# Reshaping a minibinder against a hemerythrin-like protein

The starting design is a 73-residue minibinder that lays two helices against its target, a hemerythrin-like domain-containing protein from Haematospirillum.

Target sequence: MLEWTEKMSVGSEALDEDHKRLISMLKELNTALKAGSPAETIRDIMVELAAYTDYHFAAEERVLRMARYEGLDEHIEAHNKWRERLSELQTTLEGKADRRSALKLSDFLSDWLIRHILGDDQKFKPAIEALVNRRKAGSGNDGNQSTPES

Starting binder: QKKSSSDLKDELDKDIKEMFETMIRILEKFVRRFKKSGSGSKHSMKLIFKLLQQMLKSAKRYVKELIKIFKDQ

Both binder helices meet a largely helical surface around target A51 and Y55. The second runs from target D44 past D18 and A14 to L131 and V132, mixing nonpolar packing with hydrogen bonds.

All structures and binding effects described here are inferred by computation, not observed. Each variant is built on the template, the best design so far, and compared with it. The residues being replaced are always the binder's.

## Q54->L + S58->Y

Q54 packs against target R21 and Y52 and hydrogen-bonds to E48, while S58 hydrogen-bonds to target D18 and Y55. The predicted effect is strongly negative. The binder shifts to a different pose, with L54 on target A51, Y52 and Y55, and Y58 on target Y55 and A58. The hydrogen bonds disappear, and tyrosine may be too large for the serine's space.

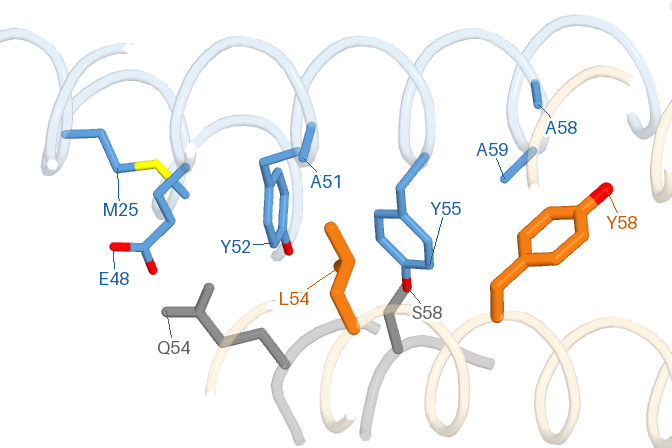
Q54->L + S58->Y near target E48, Y52 and Y55, with old side chains gray, new ones orange and target residues blue. Dashes in these pictures mark polar contacts in a single prediction; the text counts only contacts that most of the models share.

## Q54->G + M55->Q + A59->G

Q54 contacts target R21, E48 and Y52. M55 rests on target Y55, to which the backbone of A59 hydrogen-bonds. Predicted binding is essentially unchanged. G54 only grazes target Y52, while Q55 and G59 preserve their predecessors' contacts. The side chain of Q54 seems dispensable.

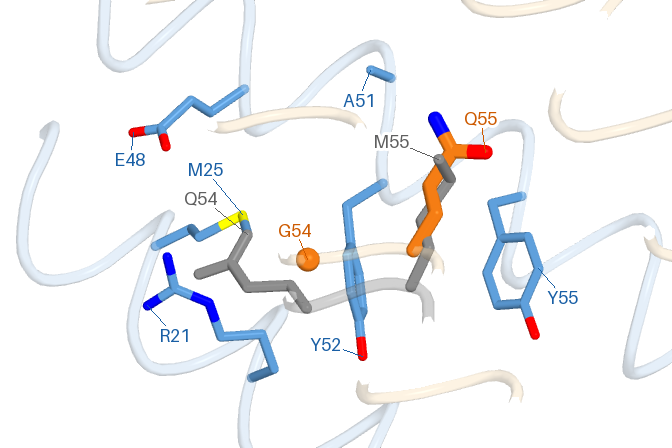
Q54->G + M55->Q beside target R21, E48, Y52 and Y55.

## E11->Q + M23->Y

E11 brushes target R68, and M23 packs against target Y55. This variant is expected to be a weaker binder. Neither new residue holds a steady contact. The lost methionine packing is a plausible cause, since a rigid ring cannot adapt to a surface as a flexible chain can.

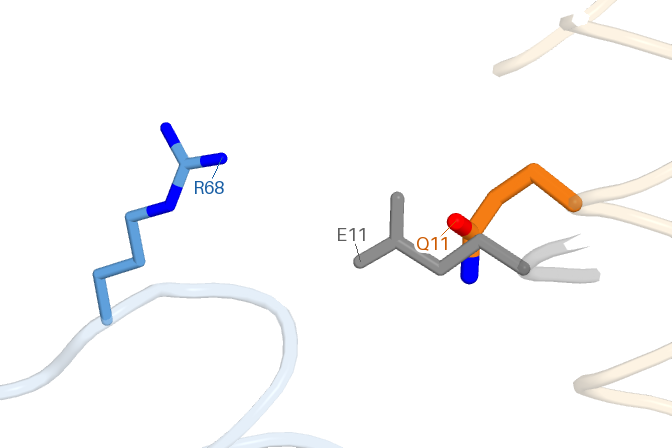
E11->Q near target R68.

## I26->Y + R33->Y

I26 covers target A51, D54 and Y55, while R33 lies on target V47 and forms a salt bridge with E94. By the model, the variant is much less likely to bind. Y26 misses target A51, Y33 loses the salt bridge, and binder L51 also leaves target A51. The bulky rings may disrupt a close fit.

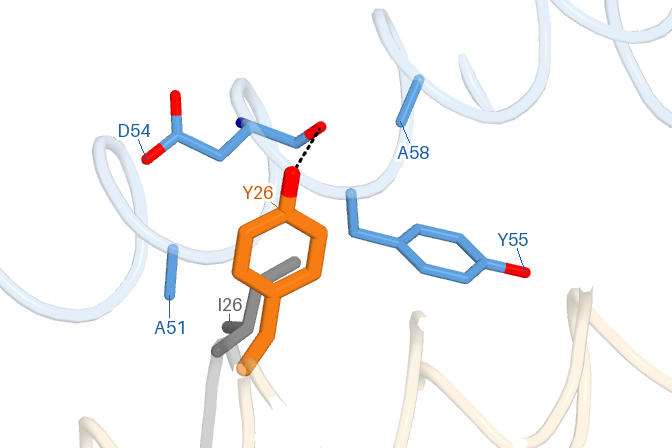
I26->Y beside target A51, D54 and Y55.

## K3->D + M55->F + R61->L

K3 sits near the like-charged target R68, M55 lies on target Y55, and R61 packs against target A14 and E17. The predicted effect is neutral. D3 has no steady contact, F55 spreads over target A51, Y52 and Y55, and L61 keeps the arginine's packing. Extra contacts need not improve a design.

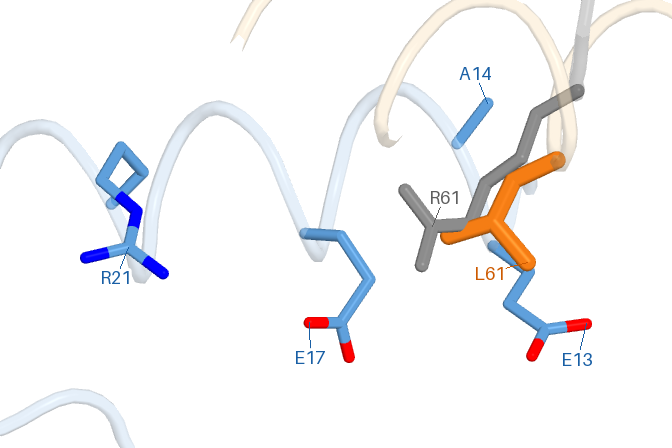
R61->L beside target A14 and E17.

## L47->A + E65->Q + Q73->E

L47 packs against target D44, E65 hydrogen-bonds to target S12 and the backbone of E13 and A14, and Q73 grazes target R134. The variant is expected to bind about as well as the template. A47 hardly reaches the target, Q65 keeps the bond to target S12, and E73 forms a salt bridge with target R134. Gains and losses may cancel.

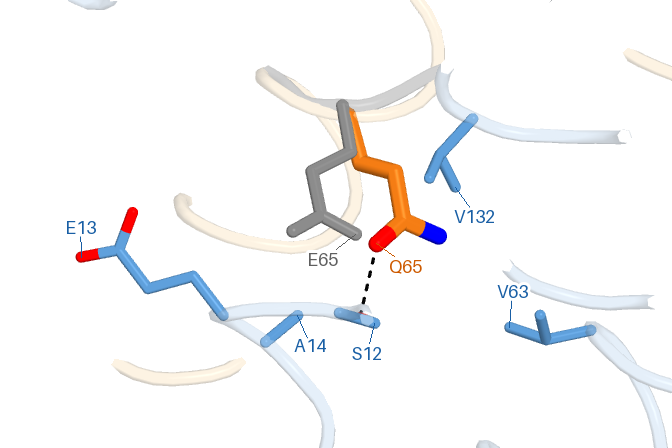
E65->Q near target S12, E13, A14 and V132.

## S58->L + Y62->N

S58 hydrogen-bonds to target D18 and Y55, and Y62 packs against target A14 and V63. The predicted effect is strongly negative. The model cannot place this binder reliably, so new contacts cannot be read. Losing a small hydroxyl side chain and a broad ring together probably undermines the middle of the interface.

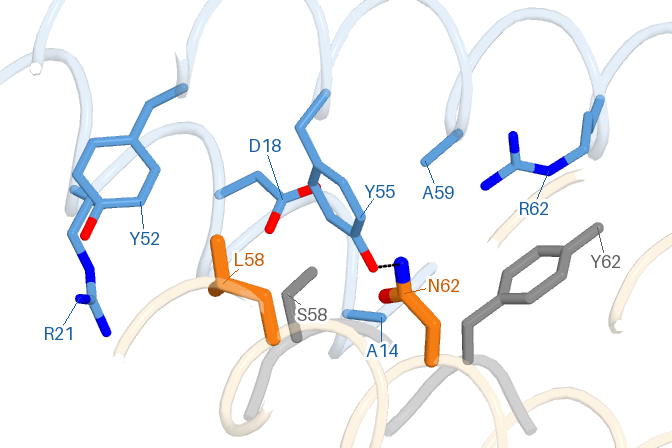
S58->L + Y62->N near target A14, D18, Y55 and A59.

## M19->L + L47->V

M19 rests on target R62 and L47 on target D44. The model makes this variant less likely to bind. L19 moves to target Y55, while V47 touches target D44 and E48. Losing the contact with target R62 may matter, as may valine's modest helix propensity, but the two cannot be separated.

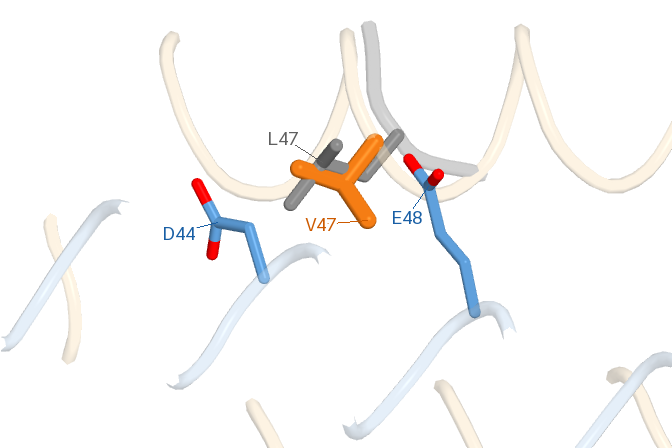
L47->V beside target D44 and E48.

## F30->R + L51->H

F30 covers target V47 and A51, and L51 also packs against target A51. A much weaker binder is expected. R30 retains only target V47, H51 turns to hydrogen-bond with target E48, and binder K29 loses its salt bridge to target D54. Both residues abandon target A51, whose methyl group probably favors nonpolar neighbors.

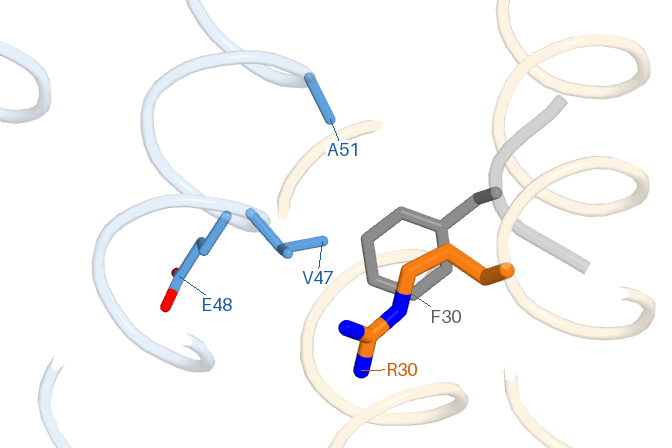
F30->R near target V47, E48 and A51.

## I26->L + F30->P + E65->I

I26 and F30 share target A51, while E65 hydrogen-bonds around target S12. The predicted effect is negative. L26 and P30 both lose target A51, and I65 only skims target S12 and A14. Proline also lacks the backbone hydrogen that a helix needs, so it may distort the binder's first helix.

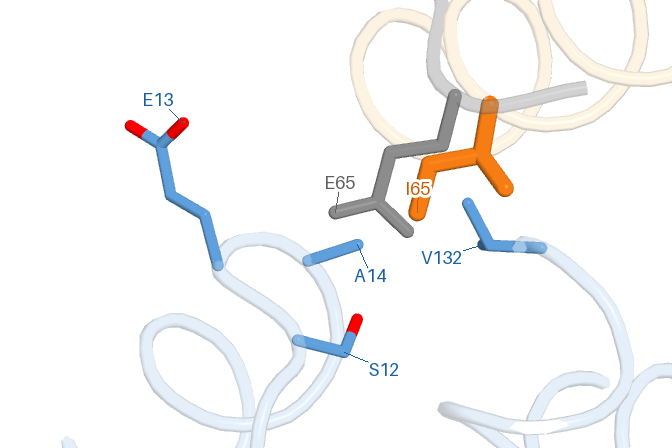
E65->I near target S12, E13 and A14.

## F34->L + Q54->G

F34 has no steady target contact, whereas Q54 touches target R21, E48 and Y52. The variant is expected to be a stronger binder and becomes the template. L34 stays off the target, G54 barely reaches it, and the salt bridges of binder R33 and K50 are lost. These contacts do not explain the gain. Glycine 54 appeared earlier in a neutral variant, so it cannot take the credit alone.

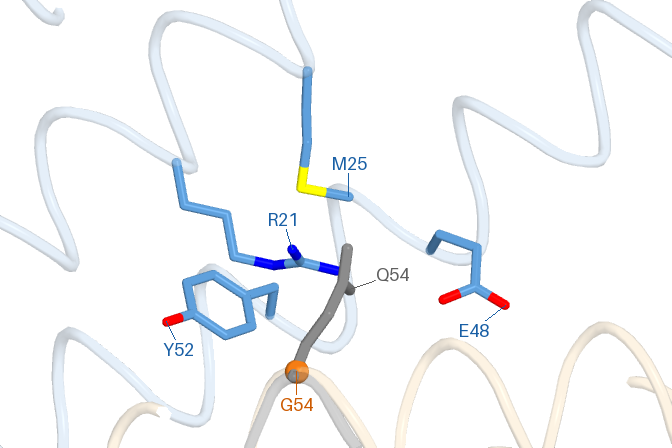
Q54->G near target R21, E48 and Y52.

## T22->S + F30->K

T22 grazes target A58, and F30 now packs against target V47, E48 and A51. By the model, binding becomes less likely. S22 keeps its faint contact, but K30 touches only target A51. As with arginine, a long, positively charged chain seems a poor substitute for the ring on this patch.

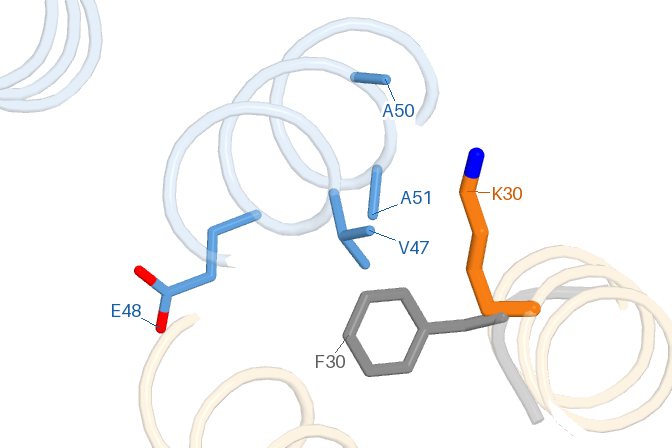
F30->K near target V47, E48 and A51.

## E11->L + F30->M + I69->S

In this template, E11 forms a salt bridge with target R68, F30 covers target V47, E48 and A51, and I69 lies on target V132 and R135. Little change in binding is predicted. L11 finds target M66, M30 keeps target V47, and S69 keeps target V132. Methionine may preserve enough nonpolar packing, and a new salt bridge from binder R25 to target D54 may offset losses.

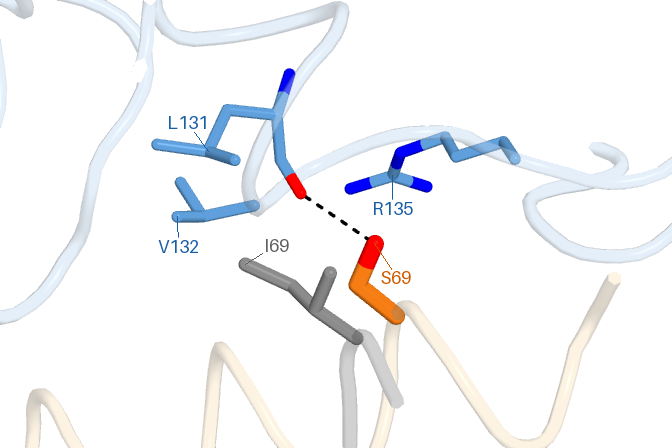
I69->S near target L131, V132 and R135.

## I26->V + F30->E + E65->A

I26 and F30 flank target A51, and E65 hydrogen-bonds to target S12 and the backbone of E13. The model finds this variant about as likely to bind as the template. V26, branched near the backbone like isoleucine, retains the same partners. E30 packs against target V47 and A51, presumably through its carbon stem, and A65 loses contact. Position 30 therefore need not be aromatic, or even uncharged.

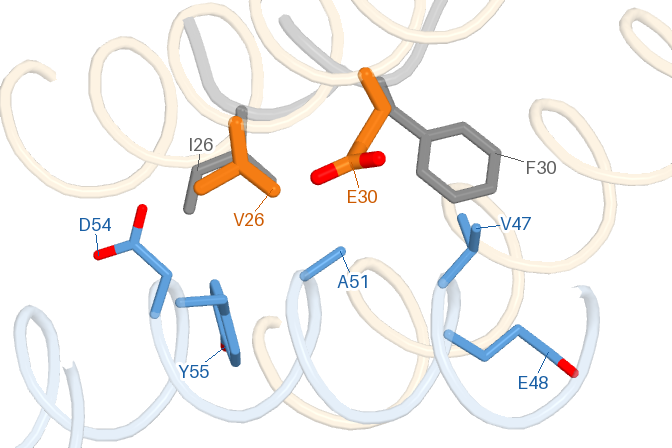
I26->V + F30->E beside target V47, A51, D54 and Y55.

## D15->I + M19->H + Q73->R

D15 packs against target R62 and M66 and forms a salt bridge with that arginine. M19 also rests on target R62, while Q73 has no steady partner. The predicted effect is positive, and all three replacements enter the template.

I15 keeps the packing, H19 hydrogen-bonds to target Y55 and R62, and R73 brushes target R134. Binder E18 takes over the salt bridge to target R62, T22 adds a hydrogen bond to it, and binder K50 pairs with target E48 again. This polar network, with a nonpolar side chain beside target M66, may explain the gain, though no replacement is tested alone.

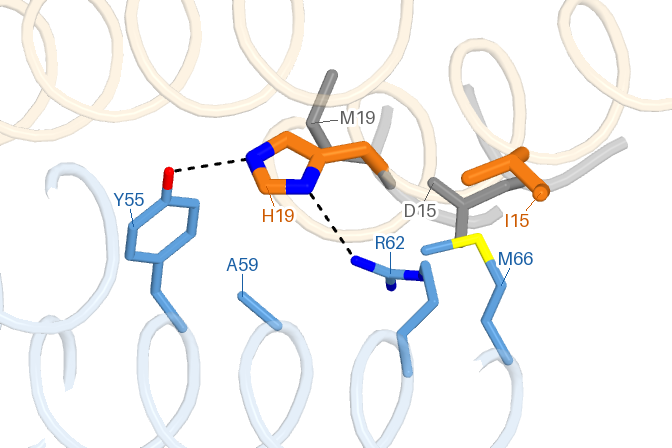
D15->I + M19->H beside target Y55, R62 and M66.

## K50->R + D72->G

K50 forms a salt bridge with target E48, and D72 forms one with target R135. The predicted effect is neutral. R50 preserves its charge pair, whereas G72 only grazes target R135 and K136. The bridge near the binder's end may contribute little, as is common where water competes for the charges.

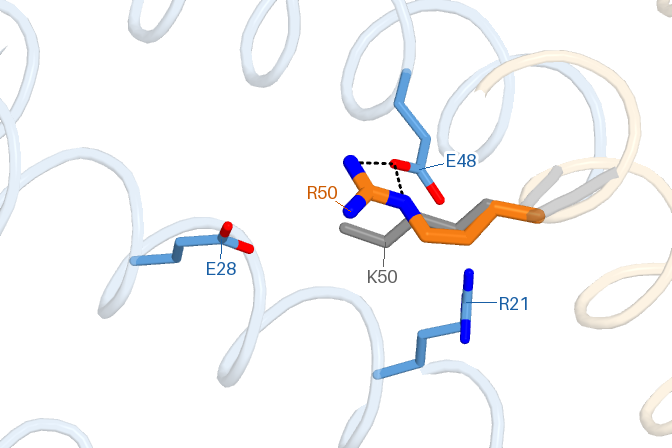
K50->R near target R21, E28 and E48.

## S37->N + K68->V + D72->G

S37 and K68 have no steady target contacts, while D72 pairs with target R135. The variant is expected to be neither stronger nor weaker. N37 brushes target R43 and V47, and V68 packs against target R135 as G72 gives up the salt bridge. This edge again seems tolerant.

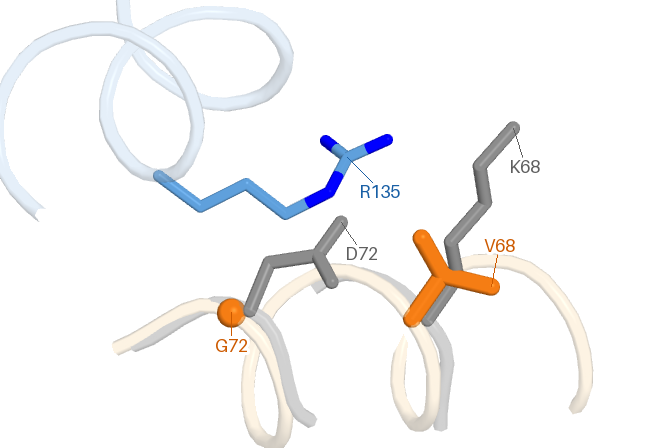
K68->V + D72->G near target R135.

## Q1->M + K50->M + E65->I

Q1 is off the interface, K50 pairs with target E48, and E65 hydrogen-bonds around target S12. The likelihood of binding hardly changes in the model. M1 stays free, and M50 and I65 make only faint contacts. Neither set of polar bonds seems essential, which suggests that the earlier setback involving I65 owed more to positions 26 and 30.

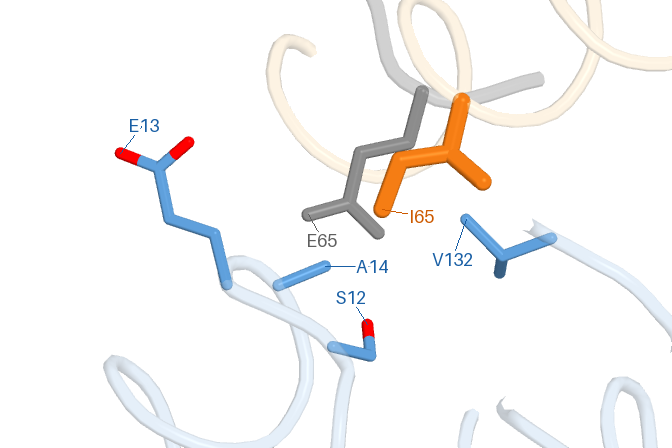
E65->I near target S12, A14 and V132.

## I26->L + Y62->E + E65->Y

I26 covers target A51, D54 and Y55. Y62 now packs against target A14, L15, D18, A59 and V63 and hydrogen-bonds to D18, while E65 bonds around target S12. This variant is expected to be a far weaker binder. L26 keeps only target Y55, Y65 rests on target S12, and E62 touches target A59 and forms a salt bridge with target R62. That charge pair probably cannot make up for the ring's broad packing, and binder positions 26 and 51 both lose target A51 as well.

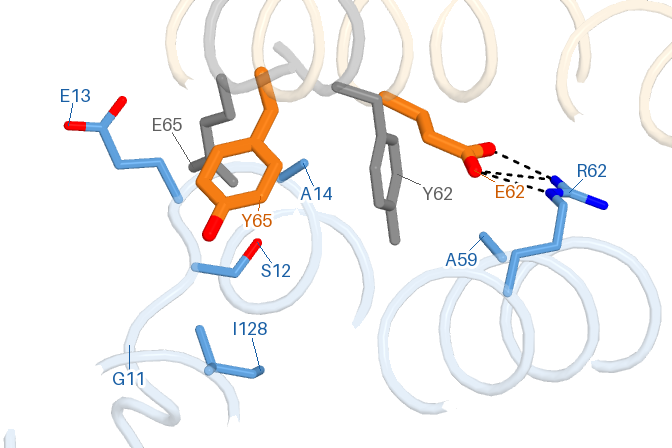
Y62->E + E65->Y near target S12, A14, A59 and R62.

## The final design

The best design carries D15->I + M19->H + F34->L + Q54->G + Q73->R. It is expected to be a stronger binder than the start, and its interface is modelled with confidence.

Final binder: QKKSSSDLKDELDKIIKEHFETMIRILEKFVRRLKKSGSGSKHSMKLIFKLLQGMLKSAKRYVKELIKIFKDR

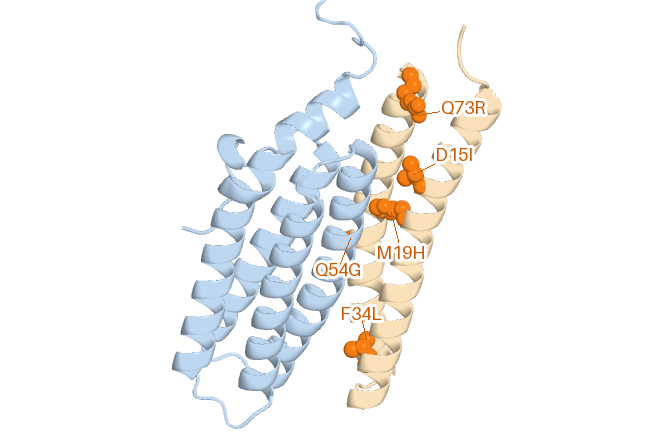
The whole final complex, with the target pale blue, the binder pale orange and side chains that differ from the start as orange spheres.

## What this target wants from a binder

Because replacements come in groups, these preferences are inferences. The predictions favor close nonpolar packing around target V47, A51 and Y55, supplied by binder M23, I26, F30 and L51. Position 26 suits isoleucine or valine, while leucine and tyrosine lose target A51 and appear only in variants predicted to be weaker. Position 30 accepts methionine or glutamate, but lysine, arginine and proline are best avoided, as are tyrosine at 23 and histidine at 51.

On the binder's second helix, the predictions favor a small serine at 58, bonding to target D18 and Y55, and a tyrosine at 62 that spans the surface from target A14 to V63. Enlarging the first or removing the ring of the second accompanies large predicted losses. Around target R62 and M66, the favored arrangement combines a nonpolar I15 with the polar binder residues E18, H19 and T22.

Binder position 54 needs no side chain, and positions 50, 55, 61, 65, 69 and 72 each tolerate some change. Overall, the predictions favor preserving the central fit over adding bulky rings or peripheral salt bridges.